Interviewer: The target is very short patch repair endonuclease from Coriobacteriales.

Target sequence: MTSLATRHVMQANKSEDTKPELRVREALRAAGYPGYRLHWKKAAGRPDICYPGRKVAIFVNGCFWHRCPHCDLRMPKSNVEFWEAKFNRNRARDERDQVLLMEDGWTVVVVWECHLKGERFEPTMRDVVTQVERAGGAGTHAGRIVEAGSLPGWRLRTIRSGRHASGHYR

Starting minibinder: MIRFESRVGDVYFFEYIDPRGNGYNVNVFEHRGSIHVLVMDKKATARLTDEEFDELVAELVALFRELQ

The two are predicted to dock like this:
């Protein structure tokens, strides 16, 4: 009817070409793991894809919005304070949720959009599938955070704060 | 070298540059009586030894407590 309706159809078609989460889901199903939940409310951060029985949480992160450490991302040129605050808020939320999942015994798998492109797709998905396979074994292990398609992982240390004031009175 | 970057809510952001010049993003926050220190490699190839990581964590915790 109007150009607006035509633009909505074109936008829908374009979004299908940039659905990294869908590509990950399709690869998981092809590898024999179709039993995932999407955006599961009972897991911190509502992971894009998760296996509650295996305690595997998969976050498929867009590089710009989640500030991928592997891309050479530039800050928007105007309103820098606004954008910096917004990106830091996203990072804080993402990383806090991932740590909370790890503390609850989950294997957290971070997948960056740039690692799903071209020749990187297959080795990245091999890493993801490996984590799903390992998580279901007997002798379940402590939680961990793993970045698919990258050699080094994240390192986390948790220390009890232990700073209760019990000394001198006011 | 540890440099404070910013704070968002309860999460404190730092940058760490090790003696070899490798850069790391660092987040520190407290939740339910525990301090969590997350160290993230800015590049896939950088790494810390266990001893270097332990010392970095001790310094970050001290700085975090000073900023409370």
């Amino acid at each position: 009817m109007t150009s607006l309706a035509t633009r909505h159809v074109m936008q829908a078609n374009k979004s299908e070409d940039t659905k990294p989460e869908l590509r990950v889901r399709e690869a998981l199903r092809a590898a024999g793991y179709p039993g995932y939940r999407l955006h599961w409310k009972k897991a911190a951060g509502r992971p894009d894809i998760c296996y509650p029985g295996r305690k595997v949480a998969i976050f498929v992160n867009g590089c710009f919005w989640h500030r991928c450490p592997h891309c050479d991302l530039r800050m928007p040129k105007s309103n820098v304070e606004f954008w910096e605050a917004k990106f830091n808020r996203n990072r804080a939320r993402d990383e806090r949720d991932q740590v909370l999942l790890m503390e609850d015994g989950w294997t957290v798998v971070v997948v960056w959009e740039c690692h799903l492109k071209g020749e990187r797709f297959e080795p990245t998905m091999r890493d993801v599938v490996t984590q799903v396979e390992r998580a279901g074994g007997a002798g379940t292990h402590a939680g961990r955070i793993v970045e698919a398609g990258s050699l080094p992982g994240w390192r986390l240390r948790t220390i009890r704060s232990g700073r209760h004031a019990s000394g001198h009175y006011r | 070298m540890i440099r404070f970057e910013s704070r968002v809510g309860d999460v404190y952001f730092f940058e760490y540059i090790d003696p070899r010049g490798n850069g790391y993003n660092v987040n520190v926050f407290e939740h339910r009586g525990s301090i969590h220190v997350l160290v993230m490699d800015k590049k896939a190839t950088a790494r810390l030894t266990d001893e270097e990581f332990d010392e970095l964590v001790a310094e970050l915790v001290a700085l975090f407590r000073e900023l409370q």

Designer: Every structure and binding outcome here is a computed prediction, not a measurement.

Interviewer: What does F53M/D54Y do in the binder's helix?

Designer: This mutant is expected to be a weaker binder than the starting design, which remains our reference. Binder Phe53 rests against target Arg155 and Arg157, and binder Asp54 forms a salt bridge with that same Arg157. The mutant cannot be placed reliably, so its contacts are unknown. Losing the ring at 53 or the negative charge at 54 could each be costly beside these arginines.

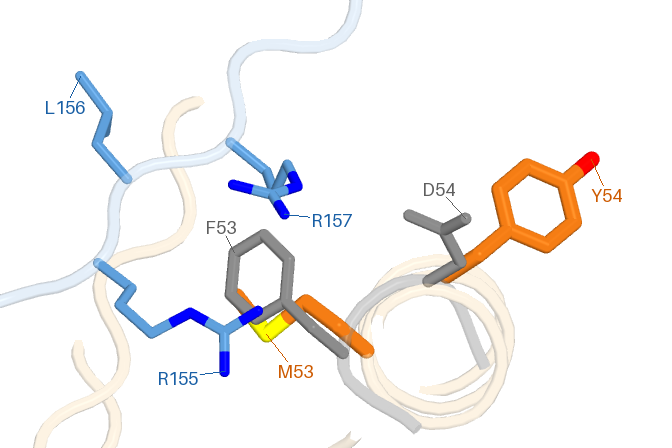
F53M/D54Y near target Arg155 and Arg157, with old side chains in gray, new ones in orange and target residues in blue. The close-ups each come from a single predicted structure, whose polar contacts are dashed; the text follows the consensus of the predictions, so the two can differ.

Interviewer: And E30M/I35H, on the third and fourth strands?

Designer: A far weaker binder is expected. In the reference, binder Glu30 hydrogen-bonds to target Ser161, while binder Ile35 touches that serine and pairs its backbone with target Ile159. No trustworthy arrangement emerges for the mutant. Perhaps the glutamate's bond is missed, or histidine suits the site poorly, but the swaps cannot be separated.

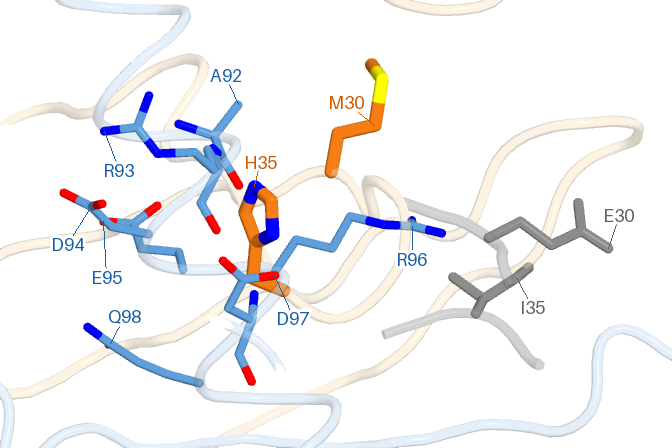
E30M/I35H laid onto the reference pose, with target residues Ala92 through Gln98.

Interviewer: What about L48M, in the loop before the helix?

Designer: Predicted binding is about the same, so the leucine stays. Both residues hydrogen-bond through their backbone to target Arg155, which may explain the tolerance. Elsewhere, binder Val8 loses touch with target Ala92, and binder Phe13 with target Arg91, at no evident cost.

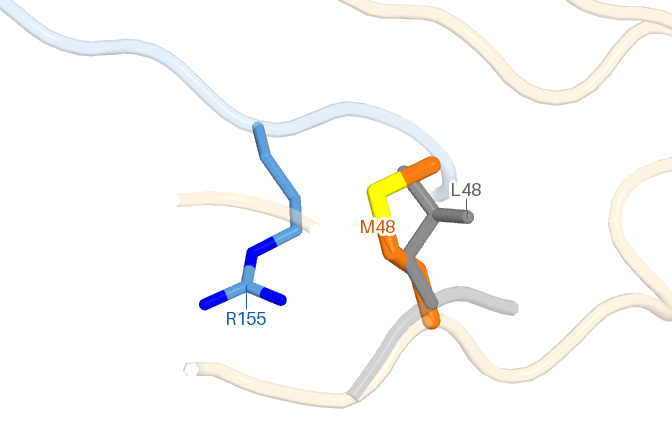
L48M beside target Arg155, with the old binder laid onto the new pose.

Interviewer: How does S34R fare on the fourth strand?

Designer: It is expected to be a stronger binder and becomes the reference. The serine only grazes the target stretch from Thr158 to Ser161, whereas arginine settles against Thr158. Its longer side chain probably supplies packing that serine cannot reach. No salt bridge appears for it, so I would not credit the charge.

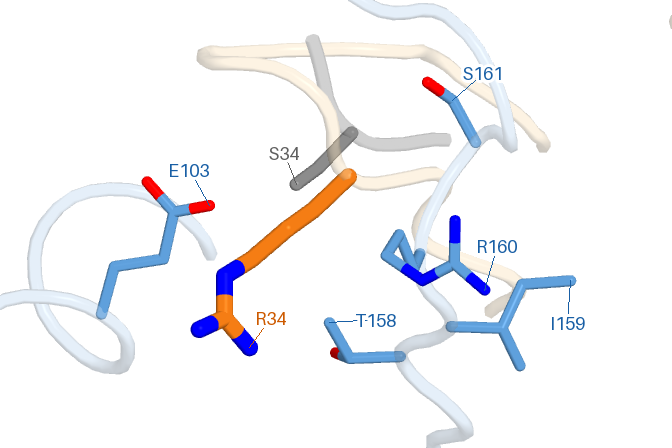
S34R with target Glu103 and Thr158 through Ser161.

Interviewer: What happens with V8Q/R65L, on the first strand and the helix?

Designer: That mutant is expected to be a weaker binder, and neither swap is kept. Glutamine meets target Asn88, Arg89 and Ala92 just as valine does. Binder Arg65, however, hydrogen-bonds to the backbone of target Ser161, while leucine merely brushes target Tyr169. The lost bond is a plausible cause, although a more polar residue at binder position 8 could contribute.

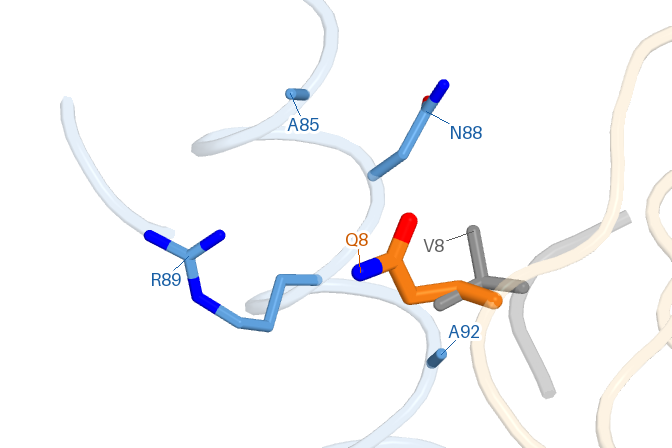
V8Q with target Ala85, Asn88, Arg89 and Ala92.

Interviewer: And D41P, at the end of the fourth strand?

Designer: We expect a stronger binder, so the reference now carries S34R/D41P. The aspartate makes a backbone hydrogen bond with target Gly153. Proline gives that up and lies against both Gly153 and Trp154 of the target. Its nonpolar ring likely suits the tryptophan, and its rigidity may steady the end of the strand.

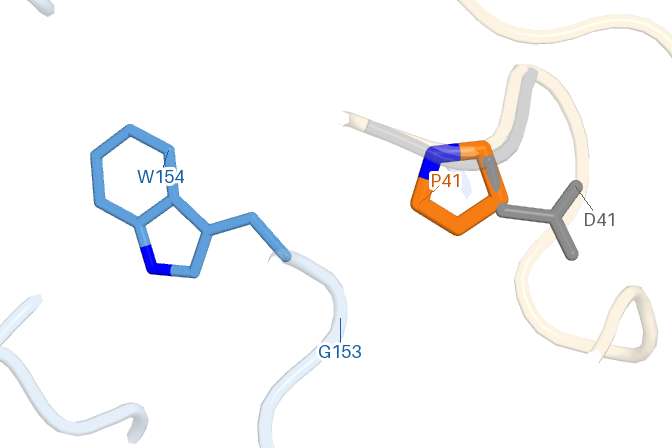
D41P with target Gly153 and Trp154, the old binder laid onto the new pose.

Interviewer: What does H36V do on the same strand?

Designer: It is expected to make a much weaker binder. Binder His36 contacts target Val99, Glu103 and Thr158 and hydrogen-bonds to the latter two, bridging a target helix and strand. Valine's short side chain cannot make those bonds, which may explain the drop, though the mutant has no dependable pose to inspect.

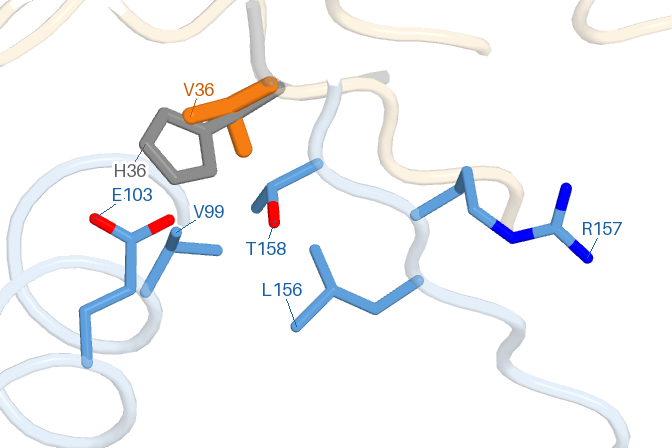
H36V with target Val99, Glu103 and Leu156 through Thr158.

Interviewer: Back on the first strand, what about V8Y?

Designer: This is expected to be a far weaker binder too. Valine touches target Arg89; tyrosine keeps that contact, adds a hydrogen bond to it and reaches target Ala92. Elsewhere, binder Asn27 gains packing with target Glu95, and binder Ala44 loses it with target Pro69. These contacts don't explain so large a drop.

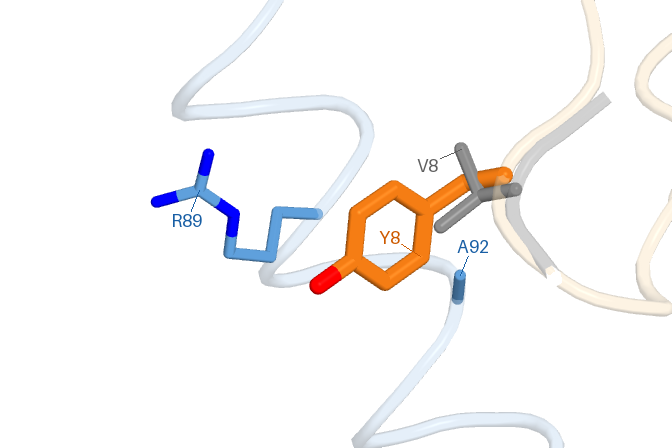
V8Y beside target Arg89 and Ala92.

Interviewer: How about S6M/F13V, on the first two strands?

Designer: Here a far stronger binder is expected, and both swaps join the reference. Binder Ser6 has no lasting contact, but methionine lies along target Ala85, Asn88 and Arg89. Binder Phe13 touches target Asn88 and Ala92, and valine retains only Asn88. Binder Asp10 and Val11 also gain contact with target Arg96, and binder Asn25 hydrogen-bonds to target Arg91. Methionine may cover unused helix surface while the smaller valine lets the sheet settle, but neither can take the credit alone.

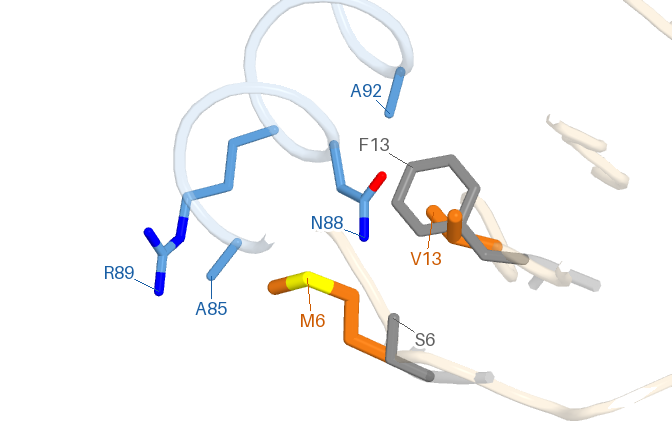
S6M/F13V with target Ala85, Asn88, Arg89 and Ala92.

Interviewer: What comes of L38F/M40E, on the fourth strand?

Designer: Expected binding hardly moves, and the reference stands. Phenylalanine keeps leucine's contacts with target Glu95, Trp154 and Leu156 and adds Val99. Glutamate, like methionine, touches target Trp154, but brings a like charge near target Glu95, and binder Pro41 loses contact with the tryptophan. A gain and a penalty might cancel, or both might be small.

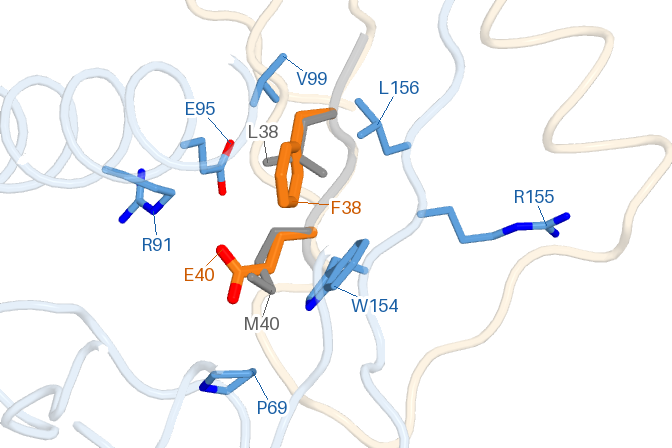
L38F/M40E with target Glu95, Val99, Trp154 and Leu156.

Interviewer: And K43R, in the following loop?

Designer: It is expected to be an equally strong binder, more or less, and is not kept. Lysine skims target Pro69, while arginine forms a salt bridge with target Asp72. Such pairs often add little when water competes for the charges, which could apply here.

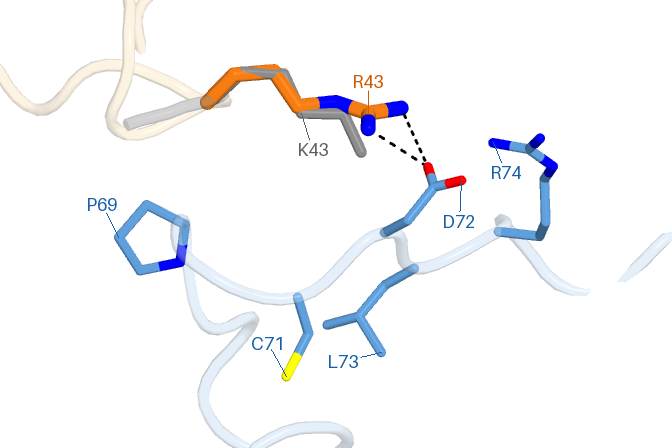
K43R near target Pro69 and Cys71 through Arg74.

Interviewer: What does V13T do on the second strand?

Designer: No real change in binding is predicted, so valine stays. Threonine replaces valine's packing against target Asn88 with glancing contact at Asn88 and Ala92, while binder Glu5 gains a hydrogen bond to that asparagine. The two side chains are similar in size, which may matter more here than polarity.

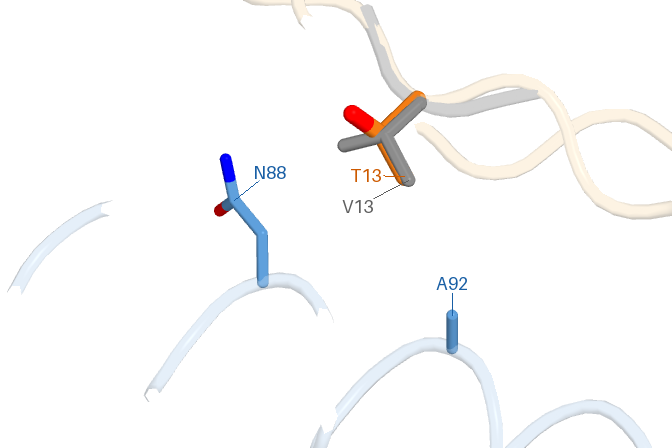
V13T beside target Asn88 and Ala92.

Interviewer: And V13W/P41V?

Designer: The pair is expected to give a weaker binder. Tryptophan reaches beyond target Asn88 to Arg91 and Ala92, but binder Asn25 loses its hydrogen bond and packing with that arginine. Binder Val41 keeps proline's contact with target Gly153, adds a backbone bond there, and trades target Trp154 for Pro69. Binder Met40 also picks up target Glu95. Crowding at 13, loss of the proline, or both could be responsible.

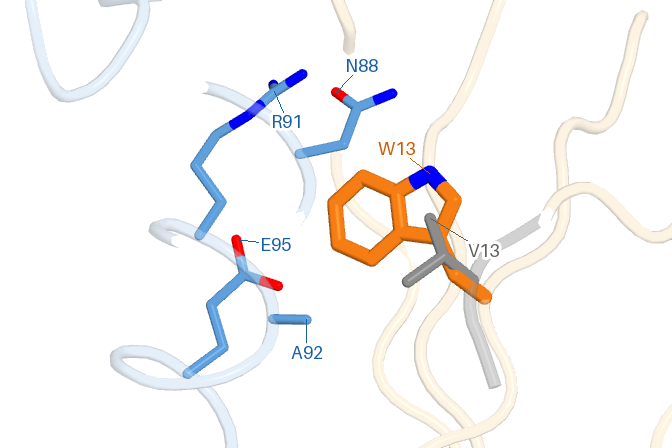
V13W with target Asn88, Arg91, Ala92 and Glu95.

Interviewer: How does M40V compare?

Designer: It is expected to be a comparable binder, leaving the reference as it is. Methionine and valine both lean on target Trp154, suggesting that a shorter nonpolar side chain is enough for this contact.

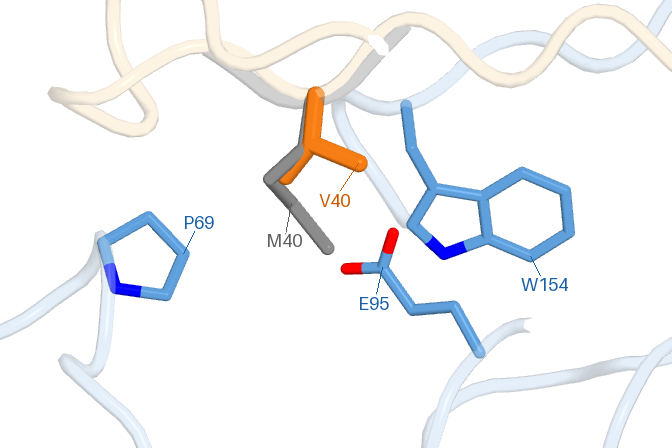
M40V with target Pro69, Glu95 and Trp154.

Interviewer: What about F53W in the helix?

Designer: Predicted strength stays level, and phenylalanine is retained. Tryptophan preserves the contacts with target Arg155 and Arg157 and adds Leu156. Aromatic faces often sit well against arginine, and the smaller ring seems to do that job already.

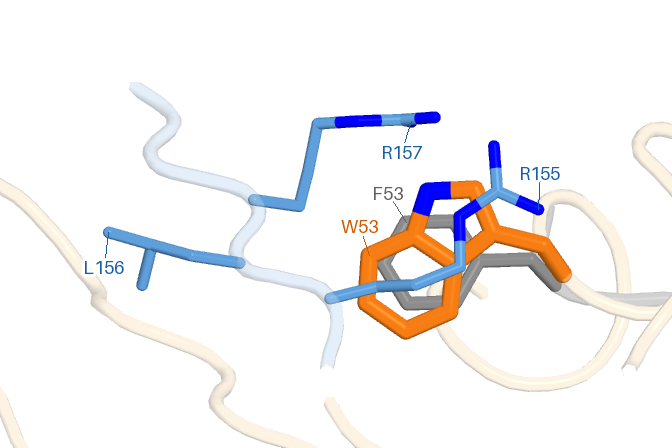
F53W against target Arg155, Leu156 and Arg157.

Interviewer: And E5R/V39L, on the first and fourth strands?

Designer: Neither a stronger nor a weaker binder is expected, so both are left out. Binder Glu5 only brushes target Asn88, whereas arginine forms a salt bridge with target Glu84, with no apparent net benefit. Leucine keeps valine's backbone bond to target Arg155, an interaction either residue can supply.

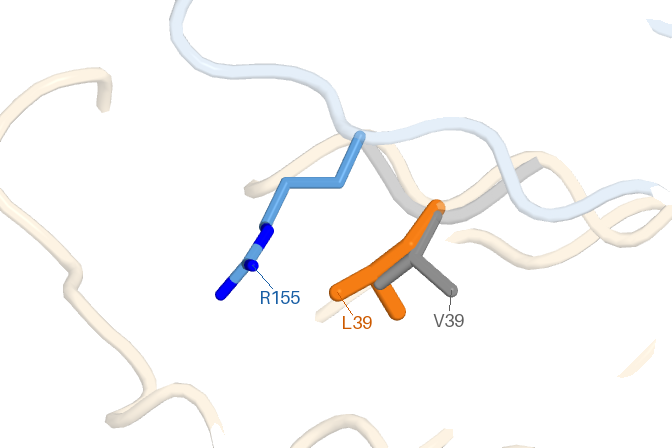
V39L beside target Arg155.

Interviewer: What happens with R34Q/F53Y?

Designer: The mutant is expected to bind about as well as the reference and is not adopted. Glutamine rests on target Thr158 as arginine does, consistent with reach mattering more than charge. Tyrosine keeps the ring contacts with target Arg155 and Arg157 and hydrogen-bonds to the latter's backbone. Binder His31 gains target Glu103, while binder Met6 and Val61 lose target Arg89 and Ile159, respectively.

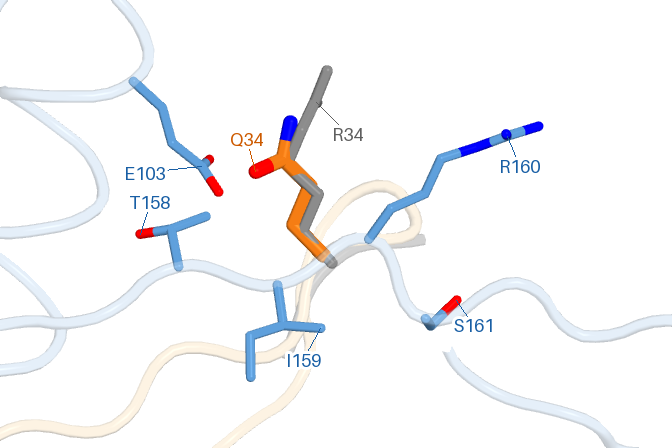
R34Q with target Glu103 and Thr158 through Ser161.

Interviewer: How about I35M/R47Q, on the fourth strand and the loop after it?

Designer: Expected binding is again essentially unchanged. Methionine keeps isoleucine's backbone pairing with target Ile159 but no longer touches target Ser161, and binder Val61 slips off that Ile159. Binder Arg47 scarcely reaches target Pro152, and glutamine has no persistent contact. The preserved strand pairing may be why little changes.

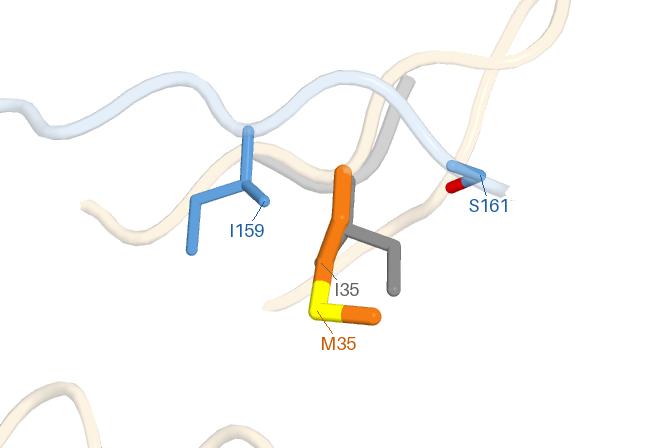
I35M near target Ile159 and Ser161.

Interviewer: Which design ranks highest overall?

Designer: The reference carrying S6M/F13V/S34R/D41P. It is expected to be a far stronger binder than the start, and its interface is predicted with confidence.

Final sequence: MIRFEMRVGDVYVFEYIDPRGNGYNVNVFEHRGRIHVLVMPKKATARLTDEEFDELVAELVALFRELQ

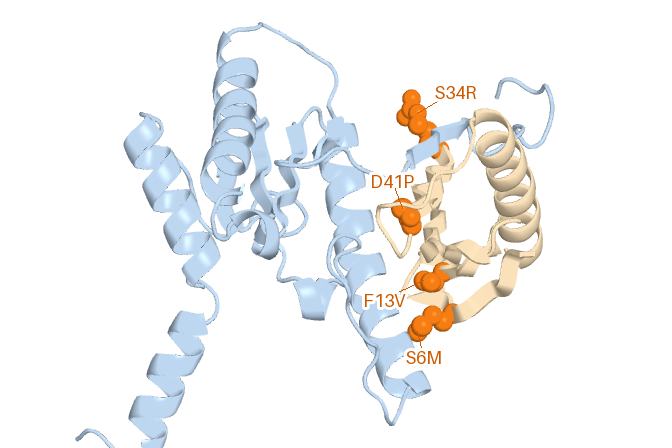
The whole final complex, with the target pale blue, the binder pale orange and the side chains that differ from the start as orange spheres.

Interviewer: So what does this target want from a binder?

Designer: The predictions favor a strand that pairs with the target's own, joining the backbones of binder Gly33, Ile35, Val37 and Val39 to target Ser161, Ile159, Arg157 and Arg155. Along it, they favor a long side chain at binder position 34, histidine at 36 to bond with target Glu103 and Thr158, and packing around target Trp154 from binder positions 38, 40 and 41, preferably with proline at 41.

Against the target helix, they favor binder Met6 together with a small residue at 13, valine at 8, and polar partners for target Arg91, Glu95 and Arg96. The binder's helix does best offering an aromatic ring at 53 and an acid at 54 to target Arg157, with binder Arg65 reaching target Ser161, though the evidence for needing these comes from paired swaps.

They disfavor valine at binder position 36, tyrosine at 8, and the pairs E30M/I35H and V13W/P41V. Extra salt bridges at the edges and larger rings on existing contacts bring no clear predicted gain.